# An antibody Fv against a DUF4176 protein

A leucine on a loop of the target, a DUF4176 domain-containing protein from Bacilli, lay cradled in CDR-H2 of the starting antibody, a hydrophobic spot in a site rich in glutamate. All structures and binding effects described here were predicted by computation, and none was measured.

Target: MLLPVGSVVYLIDGNQKLVIVNRGAIVEQEGQEVYFDYLGGIFPEGLNLEQVYYFNQEDIDEVVFEGYHDEEEERVSRLIEKWKNTEGKNLPKGKTSVE

Starting Fv: VH: EVQLVESGGGLVQPKGSLKLSCATSGFKFSVHSMHWVRQAPGKDLEWVARIVTVGGLTATYYAASVKDRITISRDDSQSMLYLEMNSLRSEDTAMYYCVRESLYGNVYVMDFWGQGTTLTVSS VL: EIQMTQTTSSLSASLGDRVTISCRASQDISNYLNWYQQQPDGAVKLLIYYAKNLHSGVPSRFSGSGSGTDYSLTITNLEQEDIATYFCQQGLKSPYTFGGGTKLEIK

Predicted structure:
């Protein structure tokens, strides 16, 4: 289950707190359409469109704060998971490292 | 095949205005941030402007030398990028390139460039 | 603003040679360094991104190296089609600045 919007995390090998501002991002990476679990900004400043961070659940080292969740948030999280397993299953996950 | 085709260049008098266009094809334009980069005759490449698109949000950024005189914009339904230039000066004379930005890993890269269109501001 | 310097403005070499083009940033750019080839007709294409990664379709005789403030582009087995001007560019923060270019000529 994805973390709620508003969650604050550290990434593996990162020393900067990030706040999750969007979930289920689709971008073109290296000529290929890919999926990321999260789009984040620097905590506490928030979203700066000049520097945004795409990452996945497996890139998270520590959850500092779990964002607000209720039935509405849980419903959206389930819809994203359903999409990943149906319409999005052929969409590869994006990578956070350059190879 | 990724294609970026600039048009709208030409000869303009000082303090005049011009709007450059860039027609794009071969990729999903709506999910790419875009740049304009220029090169005056015999000079270095100079970044001019960037239009960011992230999660349905749009923002624009400009080089200090052109701020307040130049507007970058896009039309995602027509896959078009624009650069509107006002109060033109002789130093704005240059080849203007439309440039696509893409994500490589978590790094943003200007990966495809158009052929350029020339703006000449008469002295 | 981050300044990018290519101290060699032109370079002459023979076909088959190995050439190295240098680029220096005024501050640490943490491998946010790209290399571009500009043909004599003005066409520009990406060669190397993030200091050392080869862009798709670029011949393996091109390579990038360096870190921090000092970066290099190396071309081995120089071919006629490599006659061009080569620019470095930092992608760390705006304004995204370019080096002055190094023009490669075949003697």
């Amino acid at each position: 289950m994805l973390l709620p919007v508003g969650s604050v995390v550290y990434l593996i090998d990162g020393n900067q707190k990030l706040v999750i501002v969007n979930r289920g991002a689709i971008v073109e990476q290296e000529g290929q359409e890919v999926y990321f679990d999260y789009l984040g900004g620097i905590f506490p400043e928030g979203l700066n469109l000049e520097q945004v961070y795409y990452f996945n659940q497996e890139d998270i080292d520590e959850v500092v704060f779990e964002g607000y969740h209720d039935e509405e948030e849980e419903r959206v999280s389930r819809l994203i998971e359903k999409w990943k397993n149906t319409e999005g299953k052929n969409l590869p996950k994006g990578k956070t490292s350059v190879e | 095949e990724v294609q970026l085709v600039e048009s709208g260049g030409g000869l303009v008098q000082p303090k005049g205005s011009l709007k450059l266009s860039c027609a794009t094809s071969g990729f999903k334009f709506s999910v790419h941030s875009m740049h304009w980069v220029r090169q005056a005759p015999g000079k270095d490449l100079e970044w001019v402007a960037r239009i960011v698109t992230v999660g349905g949000l749009t923002a624009t950024y400009y080089a200090a030398s052109v701020k307040d005189r130049i507007t970058i914009s896009r039309d995602d339904s027509q896959s078009m990028l624009y650069l509107e230039m006002n109060s033109l000066r002789s130093e704005d004379t240059a080849m203007y390139y439309c440039v696509r930005e893409s994500l490589y890993g978590n790094v943003y890269v200007m990966d495809f460039w158009g052929q350029g269109t020339t703006l000449t501001v008469s002295s | 603003e981050i300044q990018m310097t290519q101290t060699t403005s032109s370079l002459s070499a023979s076909l088959g040679d190995r050439v190295t083009i240098s680029c220096r940033a005024s501050q640490d750019i943490s491998n946010y360094l790209n290399w571009y080839q500009q043909q004599p007709d003005g066409a520009v294409k990406l060669l190397i991104y993030y200091a050392k990664n080869l862009h798709s379709g670029v011949p393996s005789r091109f390579s990038g190296s360096g870190s921090g403030t000092d970066y290099s582009l190396t071309i081995t087995n120089l071919e006629q089609e490599d006659i061009a001007t080569y620019f470095c560019q930092q992608g760390l923060k705006s304004p995204y600045t370019f080096g002055g270019g190094t023009k490669l000529e075949i003697k």

Numbering ran sequentially along each chain, following no antibody scheme. That leucine was target L49. Heavy-chain CDR-H3 ran past target Q29 and E30, while the light chain met target E50 and V98.

## The heavy-chain loops

The first mutant, heavy-chain S102M, replaced a CDR-H3 serine that had no stable target contact. Predicted affinity was much higher, and the mutant became the parent. The methionine lay along target E28, Q29, E30 and G31. Its long, uncharged side chain probably buried surface beyond serine's reach, outweighing a lost salt bridge between heavy-chain R100 and target E28.

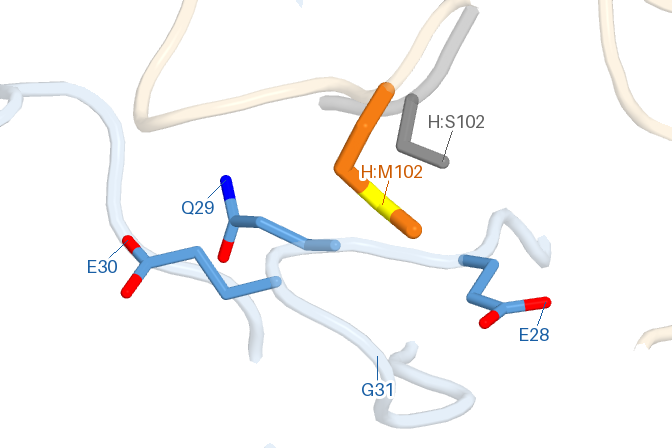
Heavy-chain S102M, with the old side chain gray, the new one orange and target E28, Q29, E30 and G31 blue. Throughout, dashed lines are the polar contacts of just the one model drawn; the text goes by what most predictions agree on, which may be fewer bonds.

Heavy-chain T53V/G55L/T58I changed CDR-H2 residues of which only T58 even grazed the target, at L49. The modelled interface improved, and all three mutations were kept. L55 now rested against target N22, A25 and L39, making it the likeliest contributor, though it was not tested alone.

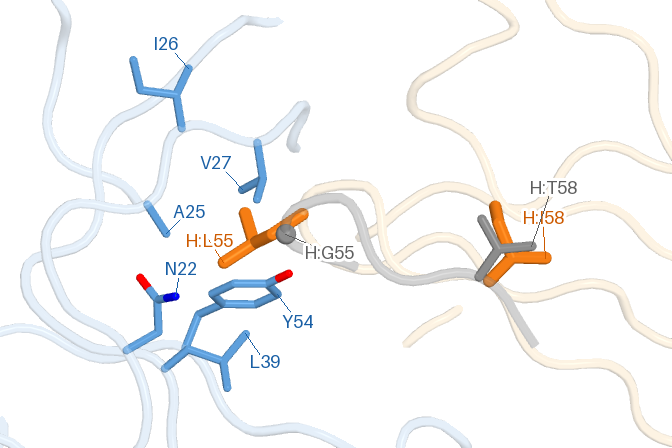
Heavy-chain G55L and T58I, with target N22, A25 and L39.

## The light chain and CDR-H3

Heavy-chain Y108H came with light-chain Y50H/N53H. Y108 had brushed target V52 and Y54, and both light-chain residues had touched target V98. The set was predicted to be advantageous and passed into the parent. H108 made no lasting contact, both light-chain histidines held V98, and H53 also reached target E99. Light-chain Y96 gained a hydrogen bond to target E50, but polar contacts were lost elsewhere, leaving the source of the gain unclear.

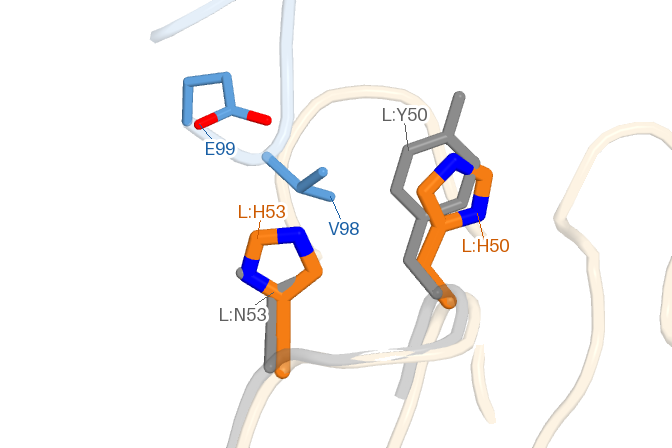
Light-chain Y50H and N53H, with target V98 and E99.

Heavy-chain Y104D with light-chain S94D/Y96N replaced a tyrosine lying on target E30 and the hydrogen-bond partners of target E50. This was predicted to be severely damaging, and the parent was retained. No reliable pose emerged. Repulsion between the new aspartates and those glutamates was a plausible cause.

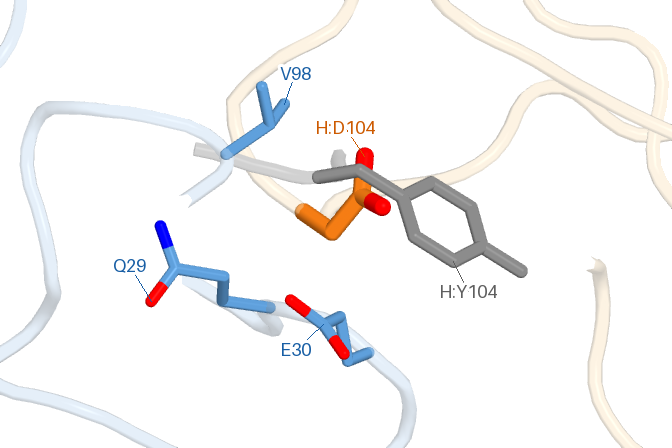
Heavy-chain Y104D laid onto the parent's pose, with target Q29, E30 and V98.

In heavy-chain G56F/M102D/N106Q, G56 had had no steady partner, M102 had covered target E28, E30 and G31, and N106 had engaged target Y53, Y54 and T96. The modelled interface deteriorated sharply. F56 found no partner, D102 bonded to the target backbone, and Q106 kept some backbone bonds but stopped packing against the tyrosines. Lost packing and an acid among glutamates may both have mattered.

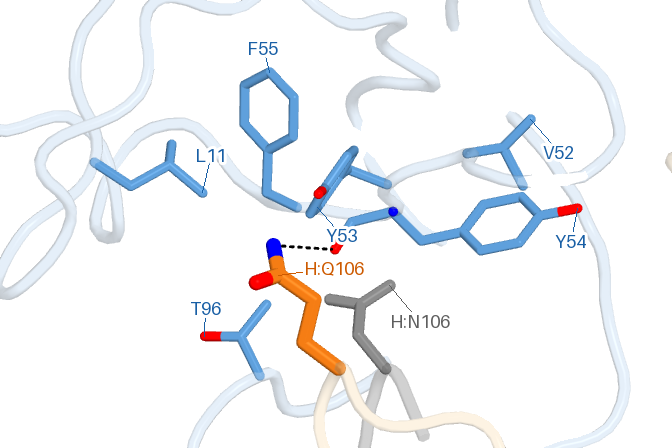
Heavy-chain N106Q, with target Y53, Y54 and T96.

## CDR-H2 and the target's L49–E50 loop

Heavy-chain K28R/L55I was paired with light-chain Y96R. K28 had skimmed target E28 and E33, L55 had touched N22 and A25, and Y96 had bonded to E50. Predicted affinity was lower. R28 formed a salt bridge with target E33, but I55 traded A25 for L39, and R96 did not engage E50 despite its opposite charge. The losses apparently outweighed the bridge.

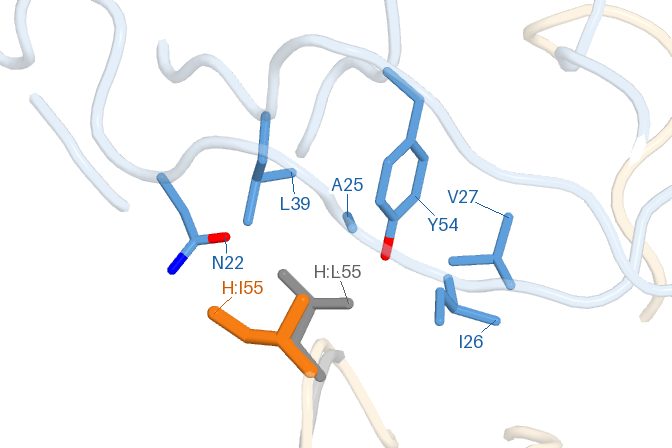
Heavy-chain L55I, with target N22, A25 and L39.

Heavy-chain V52I enlarged a side chain on target L49, while light-chain H50Y/H53N restored the original residues over target V98. The combination was predicted to be tolerated, with no clear gain, and was not kept. I52 also reached target E50, and N53 gave up E99. The light-chain histidines thus seemed dispensable, unless the isoleucine had compensated.

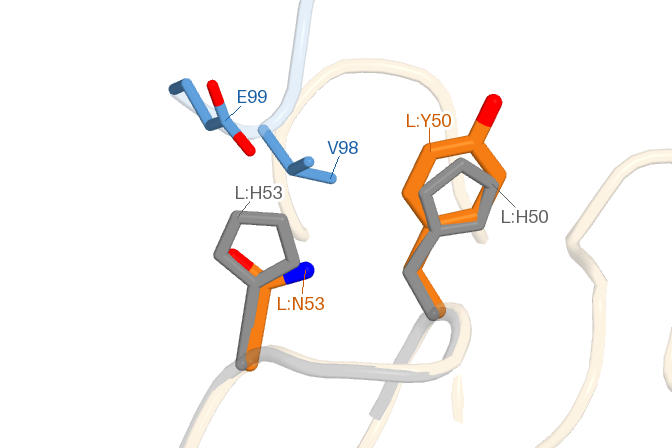
Light-chain H50Y and H53N, with target V98 and E99.

Heavy-chain S30E/G56F altered positions with no steady contact, and light-chain Y96L replaced a partner of target E50. Together they were predicted to destabilize the complex. None of the new side chains settled on the target. Losing the tyrosine's hydrogen bond may have contributed, although heavy-chain R50 picked up a salt bridge to E50.

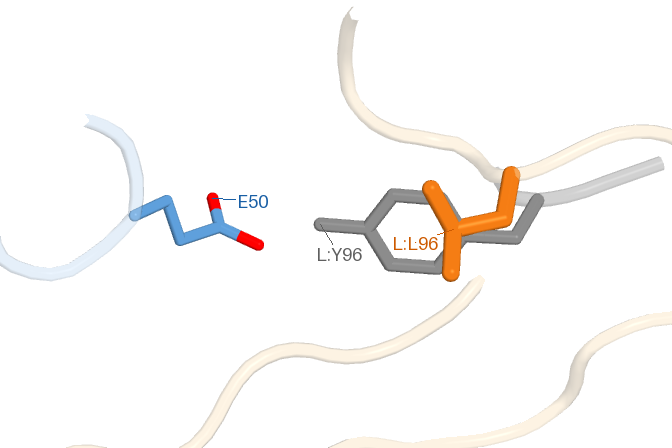
Light-chain Y96L, with target E50.

Heavy-chain L55F/L103I/Y104P came next. L55 had sat on target N22 and A25, L103 on Q29 and Y54 with a backbone bond to E30, and Y104 on E30. The modelled interface deteriorated. F55 spread onto target G24 and L39, but I103 was left with a backbone bond to Q29, and P104 hardly reached the target. Branching and proline probably distorted CDR-H3, since heavy-chain M102 also left E30 and G31.

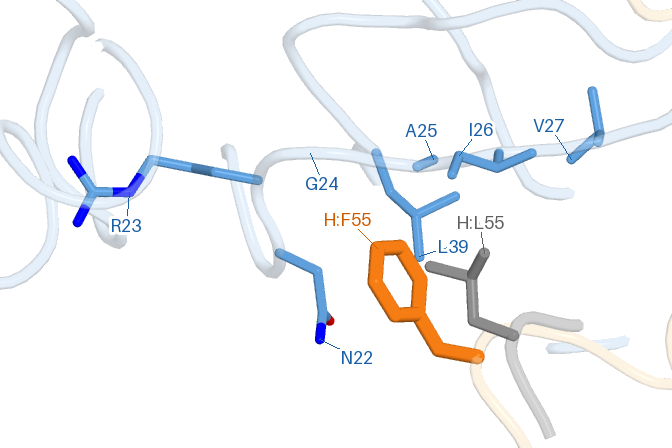
Heavy-chain L55F, with target N22, G24, A25 and L39.

Light-chain Y96E alone exchanged the tyrosine bonded to target E50. Predicted affinity fell. The glutamate made no stable contact, and heavy-chain L103 and N106 lost their packing against target Y54. The tyrosine may therefore have helped position CDR-H3, besides donating a bond that a carboxylate could not.

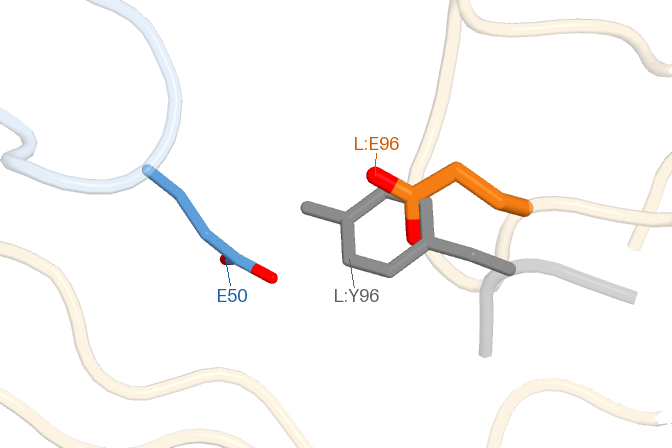
Light-chain Y96E, with target E50.

## CDR-H3 and its neighbours

Heavy-chain V52L/N106K with light-chain S94N changed residues that had met, respectively, target L49, the Y53–Y54 pair plus T96, and E50. They were predicted to destabilize the complex strongly. L52 still touched L49 and N94 still bonded to E50, but K106 merely grazed target K95, T96 and V98. Loss of the asparagine's hydrogen bonds to the target backbone seemed the likeliest cause.

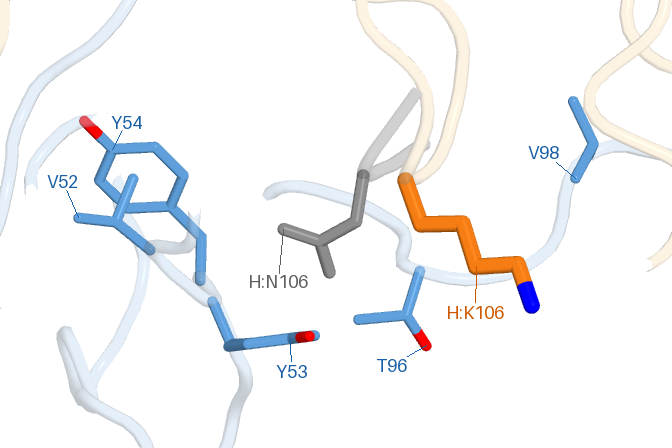
Heavy-chain N106K, with target Y53, Y54, T96 and V98.

Heavy-chain K28V/V31I, at positions in faint contact with target E28, accompanied light-chain Y96T, at the bond to target E50. Predicted affinity was far lower. V28 and T96 had no steady partners, and I31 remained marginal. Heavy-chain L103 and N106 loosened around target Y54, again suggesting support from the light-chain tyrosine, though its share could not be separated.

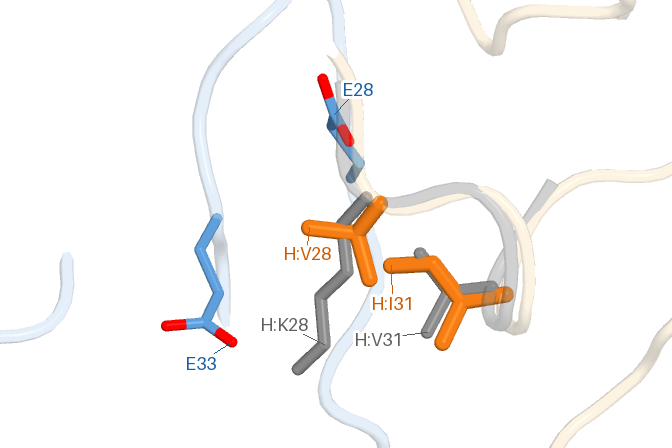
Heavy-chain K28V and V31I, with target E28 and E33.

Before heavy-chain R50D/L57V/L103G, R50 had brushed target E50, L57 had lain on L49, and L103 had held Q29, E30 and Y54. The mutations were predicted to be highly damaging. With no trustworthy pose, the explanation stayed tentative: hydrophobic side chains had been trimmed and an acid placed near E50.

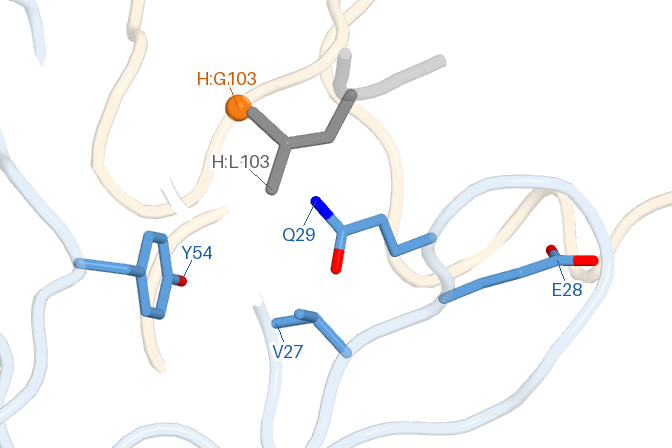
Heavy-chain L103G, with target V27, E28, Q29 and Y54.

Heavy-chain Y104H swapped the ring resting on target E30. Predicted affinity was essentially unchanged, and the parent stayed. Histidine lay on the same glutamate, suggesting that a smaller ring sufficed without the hydroxyl.

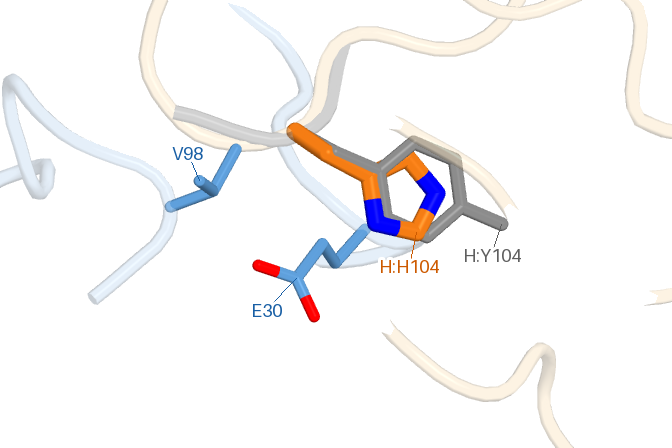
Heavy-chain Y104H, with target E30 and V98.

Heavy-chain R50S/G105D was combined with light-chain K52A. G105 had bonded through its backbone to target Q29, while R50 and K52 had skirted target E50 and E99. The modelled interface deteriorated greatly. S50 and A52 made no lasting contact. D105 kept the bond and touched target S97, but its charge sat close to E30. Adding an acid while removing two bases probably suited this acidic surface poorly.

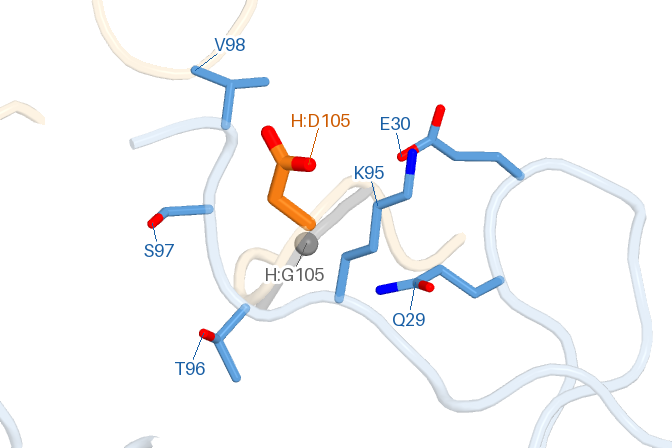
Heavy-chain G105D, with target Q29, E30 and S97.

Heavy-chain V31E/G105P with light-chain S94L altered a slight contact with target E28 and hydrogen bonds to target Q29 and E50. A large drop in predicted affinity followed. P105 packed against target Q29, F36 and Y54 but could not donate a backbone hydrogen bond, while L94 stayed on E50. Heavy-chain E31 brought like charge near target E28, perhaps explaining why heavy-chain H32 let go of that residue.

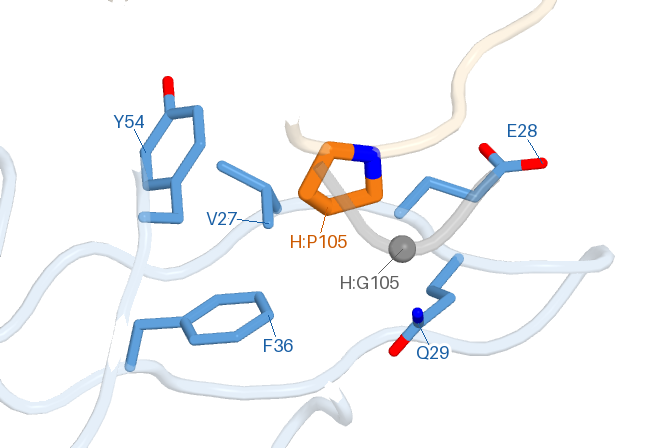
Heavy-chain G105P, with the parent laid onto the new pose and target Q29, F36 and Y54 drawn.

Heavy-chain M102D, now alone, replaced the methionine over target E28, E30 and G31. It was predicted to be damaging. The aspartate bonded to the backbone of E30 and G31 but packed only on E30. Those bonds probably could not repay the lost coverage and the cost of a negative charge among glutamates.

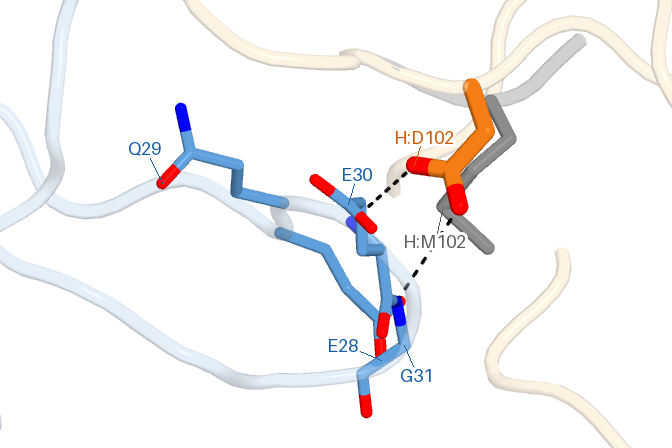
Heavy-chain M102D, with target E28, Q29, E30 and G31.

Heavy-chain V54Q/M102T with light-chain Y96N replaced a valine nestled among target L39, L49 and V52, the methionine over the target's E28–G31 stretch, and the tyrosine bonded to E50. The set was predicted to destabilize the complex markedly. Each new residue found a hydrogen bond: Q54 to target Y54, T102 to E28 and the E30 backbone, and N96 to Q51. However, heavy-chain V52 and A59 came off target L49, suggesting that polar bonds were a poor exchange for hydrophobic packing.

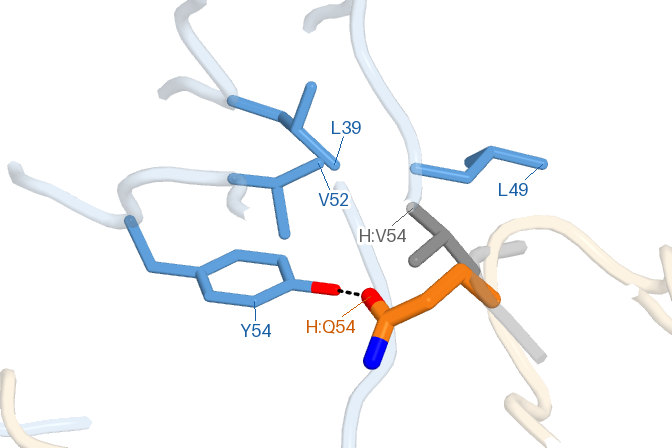
Heavy-chain V54Q, with target L39, L49, V52 and Y54.

## The whole interface

The best design was the third mutant, carrying heavy-chain T53V/G55L/T58I/S102M/Y108H and light-chain Y50H/N53H. Its interface was confidently modelled, and its predicted affinity was much higher than that of the starting Fv.

Final Fv: VH: EVQLVESGGGLVQPKGSLKLSCATSGFKFSVHSMHWVRQAPGKDLEWVARIVVVLGLIATYYAASVKDRITISRDDSQSMLYLEMNSLRSEDTAMYYCVREMLYGNVHVMDFWGQGTTLTVSS VL: EIQMTQTTSSLSASLGDRVTISCRASQDISNYLNWYQQQPDGAVKLLIYHAKHLHSGVPSRFSGSGSGTDYSLTITNLEQEDIATYFCQQGLKSPYTFGGGTKLEIK

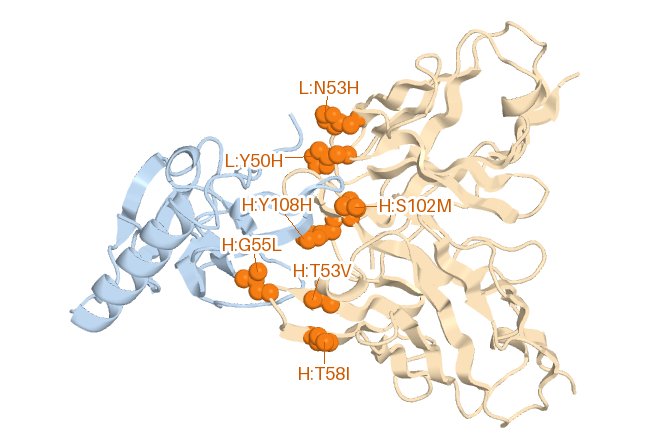
The final complex, with the target pale blue, the binder pale orange and side chains that differ from the start as orange spheres.

The predictions favored aliphatic side chains at heavy-chain 52, 54, 57 and 59 around target L49, and probably leucine at heavy-chain 55 against target N22 and A25. Along target E28–G31 they favored uncharged heavy-chain residues: methionine at 102, the only gain traced to a single mutation, then leucine at 103, tyrosine or histidine at 104, and glycine at 105. Heavy-chain H32 bonded to target E28, and N106 to the backbone of target Y54 and T96. The preferred light chain offered S94 and Y96 as hydrogen-bond partners for target E50, while positions 50 and 53 over target V98 appeared more permissive.

The predictions disfavored acids near the target's glutamates, shown singly at heavy-chain 102 and light-chain 96, and every mutant lacking light-chain Y96 fared worse. On the weaker evidence of combined mutations, they also argued against proline at heavy-chain 104 or 105, longer side chains at 106, and a polar residue at 54.